The target was the mandibular organ-inhibiting hormone of Libinia emarginata.

Target sequence: QIFDPSCKGLYDRGLFSDLEHVCKDCYNLYRNPQVTSACRVNCYSNRVFRQCMEDLLLMEDFDKYARAIQTV

Starting binder: SYEGLSPDEAAAAIKDEEEKRAAMRFIVANEARLKDQLALNKRILRDNGWPEDSPEGKPTVLYIKRYKFILRQVKAFG

Structure prediction before any mutation:
């Protein structure tokens, strides 16, 4: 299941796609399936997701994602 | 490096550093693989002769930067 119904505050399909893309890129970086699962926990509002953003060098865009995550 | 922070801010920074260390330990399951990937991307860039700012070279340069950043963080928390 790609979408978790409990994440109703994240109905922006483009935003969901961006968040999911972060987790998939993090998998490509680490090749650790447990990272992908943990990255999605709590509607991407978790420390693994944040670490993925840091490691992907995406922190200049973090404010955009952080605001979206907090609305969940 | 916690100088100039209130007690609450310093405690939050310490907690964040601990959470980062735990996340890094979980995420970075195979440090040797990361070193191998860094070396591989360096070889790919060199062997193809791509300029670093070319469309062909930019993705490889990005991964080199990513792996260098990760390995620096692993050393800092190791």

All structures and binding outcomes described here were predicted by computation, not measured.

The first trial made two replacements in the binder's second helix, K65→Y and Y67→Q. K65 had only grazed target L57, while Y67 had rested against target L29 and hydrogen-bonded to its backbone. The predicted verdict on binding: greatly worsened. No reliable bound arrangement emerged, and the starting binder remained the current lead. Losing the grip of Y67 was a plausible cause, although neither replacement was tested alone.

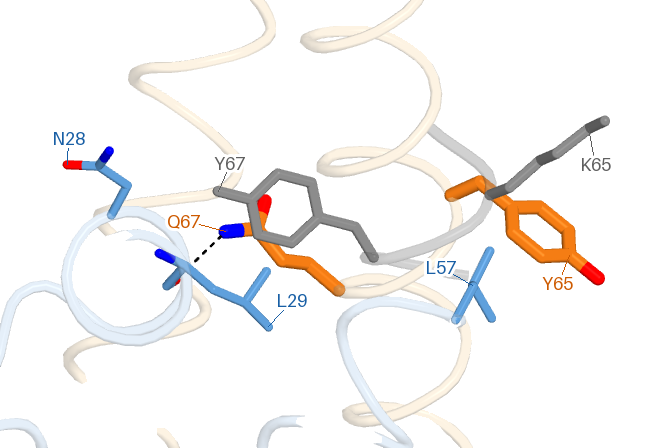
Binder replacements Y67→Q and K65→Y with target N28, L29 and L57, showing old side chains in gray, new ones in orange and target residues in blue. Only one of the repeated predictions is pictured each time, with dashes for its possible hydrogen bonds; the text counts only contacts that most of the models share.

The second trial, V28→E, altered a first-helix valine that had touched target Y30. Our model estimated that it sharply diminished binding. The glutamate found no lasting partner, and binder D16 lost its salt bridge to target R47. A charged group probably made a poor substitute for a small nonpolar surface beside the ring of Y30.

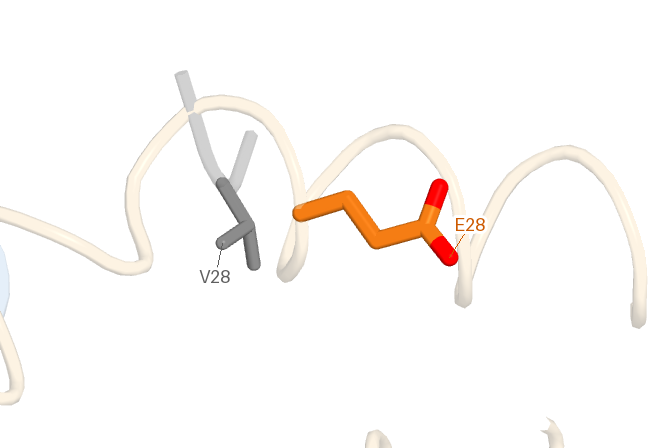
Binder replacement V28→E, with the old binder superimposed on the new pose and no target residue near enough to show.

The third trial combined A23→F and K65→R, whose original residues had merely brushed target R47 and L57, respectively. With both in place, the binder was predicted to slightly outperform the current lead, and it took over that role. F23 reached target Y30, V35 and Q51, while R65 settled against L57. Binder F26 shifted from target Q34 to Y30 and N32, but binder K20 lost its salt bridge to E54, and binder M24 left Q51. Those losses may have offset some of the benefit of fuller packing.

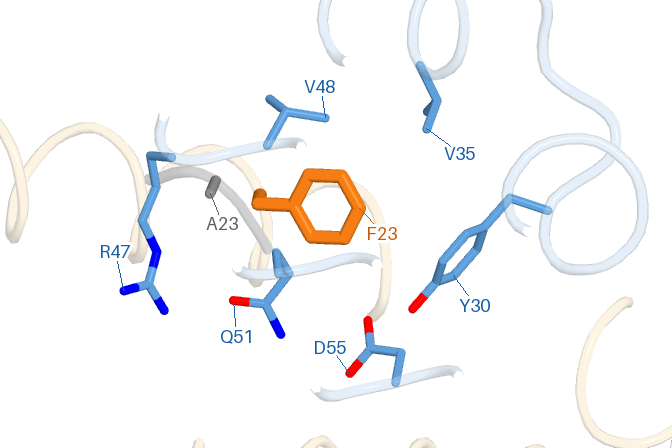
Binder replacement A23→F with target Y30, V35, R47, V48, Q51 and D55.

Next, Y63→F removed the hydroxyl from a second-helix tyrosine that had lain against target L29. The computed verdict on binding: much worse. The ring still met L29, but on the other helix binder D16 lost its salt bridge to target R47, and binder F26 parted from Y30. The hydroxyl seemed to matter, although the local contacts did not explain why.

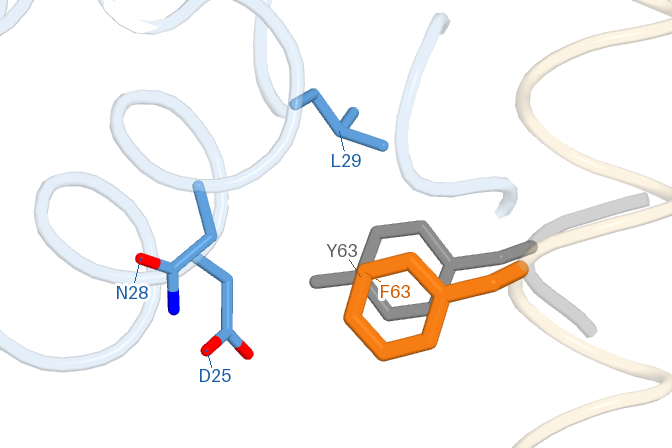
Binder replacement Y63→F with target D25, N28 and L29.

The fifth trial introduced E19→K and R33→Q in the first helix, where E19 had contacted target R47 and R33 had contacted target R31. Our model estimated that the pair severely weakened binding. The complex could not be modelled with confidence. A lysine might have been repelled by R47, but its effect could not be separated from that of the glutamine.

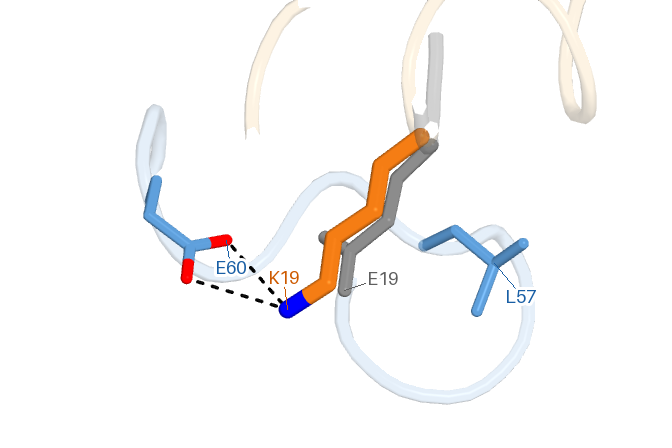
Binder replacement E19→K with target L57 and E60, the old binder overlaid on the new pose.

The sixth trial exchanged three rings for smaller side chains through F23→V, Y63→S and F69→I. F23 had touched target Y30, V35 and Q51, Y63 had touched L29, and F69 had covered D55 and L57. So altered, the binder was expected to fall far short of the current lead. Its placement became uncertain, perhaps because both helices had given up packing surface at once.

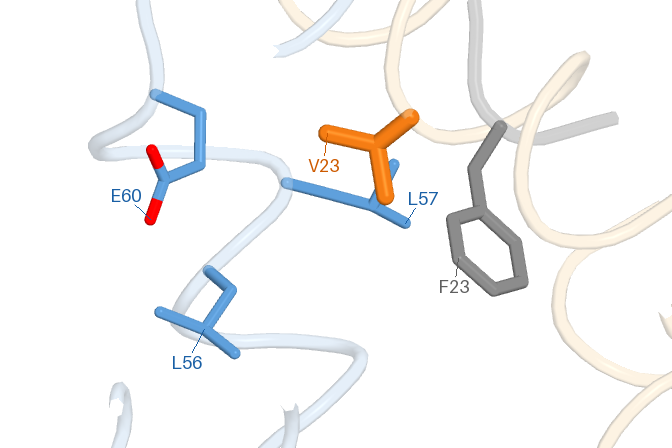
Binder replacement F23→V with target L56, L57 and E60, the old binder overlaid on the new pose.

The seventh trial brought together F23→Y, I27→W and F69→K. Binder F23 and I27 had shared target Y30, while F69 had lain over target D55 and L57. The predicted verdict on binding: far weaker. There was no trustworthy structure to inspect. Crowding around Y30 and the loss of a ring beside L57 were both possible explanations.

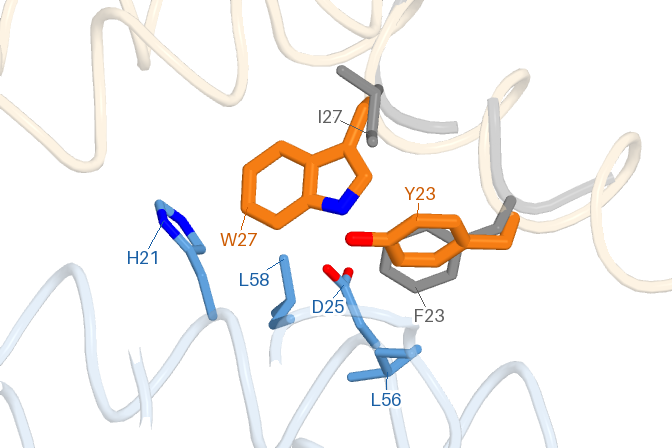
Binder replacements F23→Y and I27→W with target H21, D25, L56 and L58, the old binder overlaid on the new pose.

In the eighth trial, R33→F replaced a first-helix arginine that had leaned on R31, in a target loop. Our model estimated that this boosted binding, and the variant became the current lead. F33 kept the contact with R31 and added one with target Y30. The likely benefit was twofold: a positive charge was removed from beside another, and a flat ring could lie against both the arginine and the tyrosine.

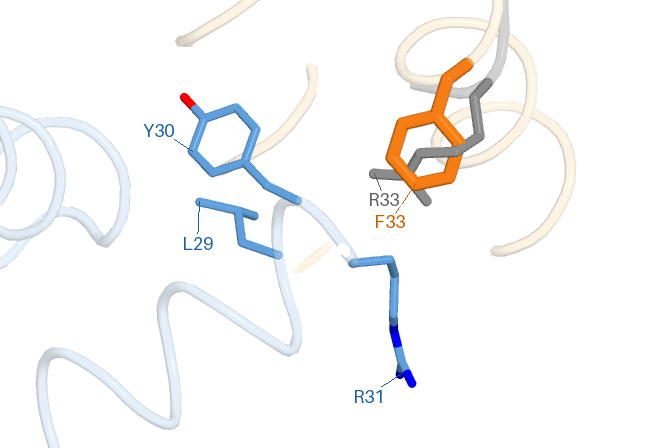
Binder replacement R33→F with target L29, Y30 and R31.

The ninth trial paired F26→T with I70→M. F26 had spanned target Y30, N32 and V35, and I70, on the second helix, had met L29, Y30 and D55. With these in place, the binder was predicted to underperform the current lead by a wide margin. M70 retained the same partners, whereas T26 held none consistently, and binder F23 and L34 lost touch with V35 and Y30, respectively. This pointed toward the missing ring at position 26, without clearing the methionine.

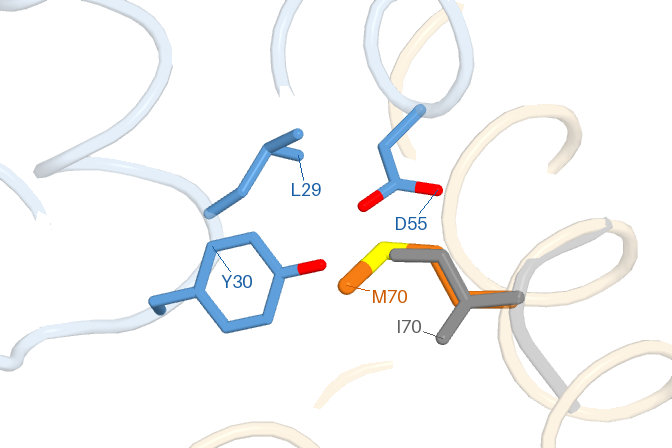
Binder replacement I70→M with target L29, Y30 and D55.

The tenth trial made D8→E and K20→G in the first helix. D8 had no regular partner, while K20 had pressed against the like-charged target R47. The computed verdict on binding: about steady, so neither replacement was kept. E8 stayed off the interface and G20 scarcely reached R47. Binder Q73 gained a hydrogen bond to target Q51, while binder Y63 left N28 and I70 left L29. Relief of repulsion may have been balanced by lost packing.

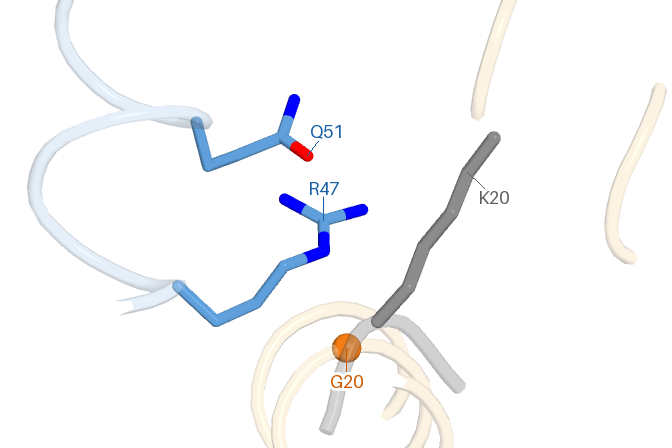
Binder replacement K20→G with target R47 and Q51.

The eleventh trial, F23→M, replaced a ring that by then touched target Y30, V35, V48 and Q51. Our model estimated that binding hardly changed, and F23 was retained. Methionine kept only Q51, but binder I27 also reached that residue, and binder L62 and Y63 picked up target Y65 and V72. Such adjustments may have compensated for the ring.

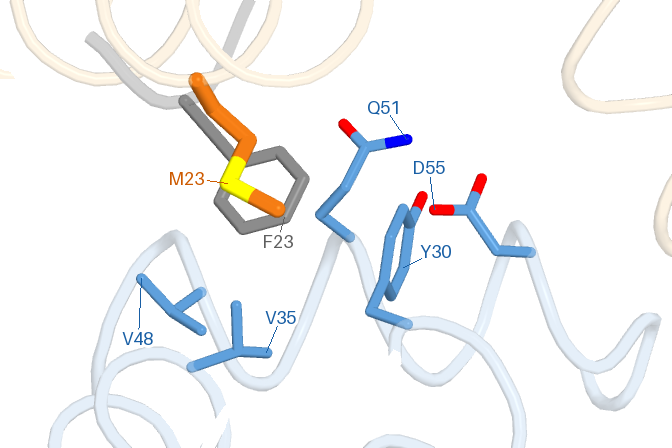
Binder replacement F23→M with target Y30, V35, V48, Q51 and D55.

The twelfth trial combined F33→W, Y67→F and I70→W. F33 had met target Y30 and R31, Y67 had hydrogen-bonded to the backbone of L29, and I70 had sat among L29, Y30 and D55. Carrying all three, the binder was predicted to trail far behind the current lead. No dependable complex resulted. Phenylalanine lacked the hydroxyl for that hydrogen bond, and the tryptophans may have been too bulky, but no single cause was established.

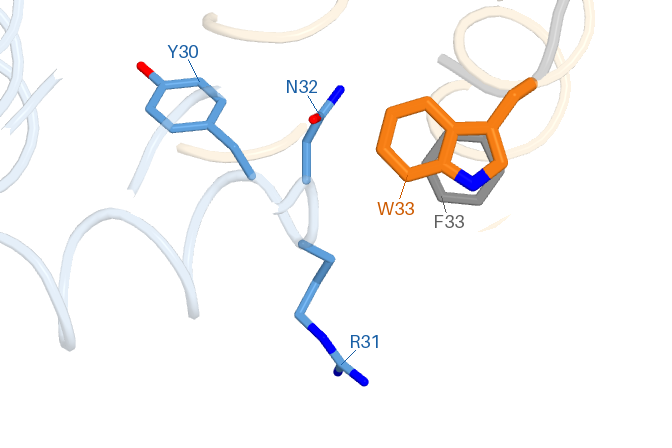
Binder replacement F33→W with target Y30, R31 and N32, the old binder overlaid on the new pose.

The thirteenth trial tested A10→E and K20→A. Binder A10 had made no stable contact, and K20 had lain beside target R47. The predicted verdict on binding: essentially unchanged, and the current lead stood. E10 found no partner, while A20 still touched R47. As with glycine, the result suggested that the lysine contributed little on balance.

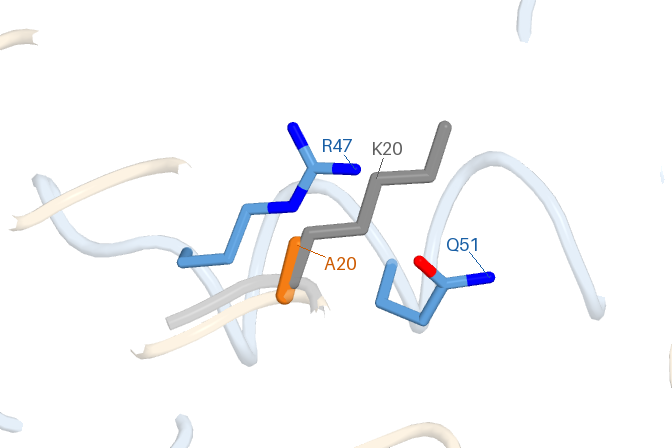
Binder replacement K20→A with target R47 and Q51.

The fourteenth trial made K20→G, I27→L and L34→F along the first helix. K20 had adjoined target R47, and both I27 and L34 had contacted target Y30. Our model estimated that the set strengthened binding, and all three were kept. L27 and F34 still met Y30, G20 only skimmed R47, and binder Q73 hydrogen-bonded to target Q51. Because the glycine and that bond had appeared in the tenth trial without a net gain, a better fit around Y30 seemed the likelier reason, though neither L27 nor F34 could be credited individually.

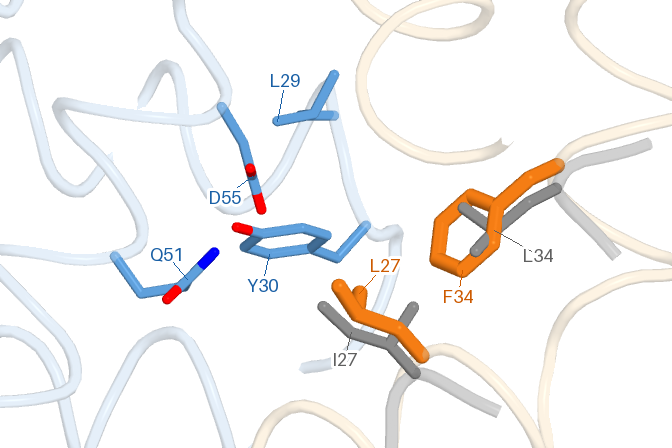
Binder replacements I27→L and L34→F with target L29, Y30, Q51 and D55.

This variant was the best of the series, with a confidently modelled interface and far better predicted binding than the start. It carried K20→G, A23→F, I27→L, R33→F, L34→F and K65→R.

Final binder: SYEGLSPDEAAAAIKDEEEGRAFMRFLVANEAFFKDQLALNKRILRDNGWPEDSPEGKPTVLYIRRYKFILRQVKAFG

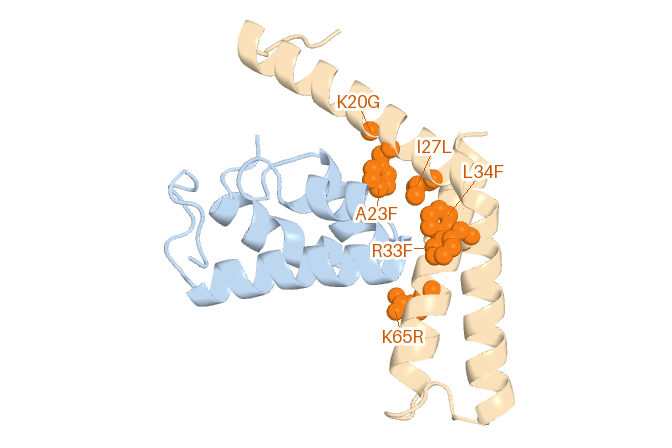
The final complex, with the target in pale blue, the binder in pale orange and side chains that differ from the start as orange spheres.

Overall, the predictions favored a largely nonpolar surround for target L29 and Y30. On the binder's first helix, this meant rings at 26, 33 and 34, phenylalanine or methionine at 23, and aliphatic side chains at 27 and 28. On the second, it meant tyrosines at 63 and 67 against L29, isoleucine at 70, and R65, R66 and F69 around target L57. Polar contacts completed the site: binder D16 paired with target R47 and R50, binder R66 and Y67 hydrogen-bonded to the target backbone, and binder Q73 to target Q51 and D55. Binder position 20 tolerated small residues.

The predictions disfavored glutamate at binder position 28, arginine at 33 and removal of the hydroxyl at 63. Less certainly, since these came only in combinations, they also argued against lysine at 19, shrinking F26, replacing Y67 or F69, and tryptophans crowded around target Y30.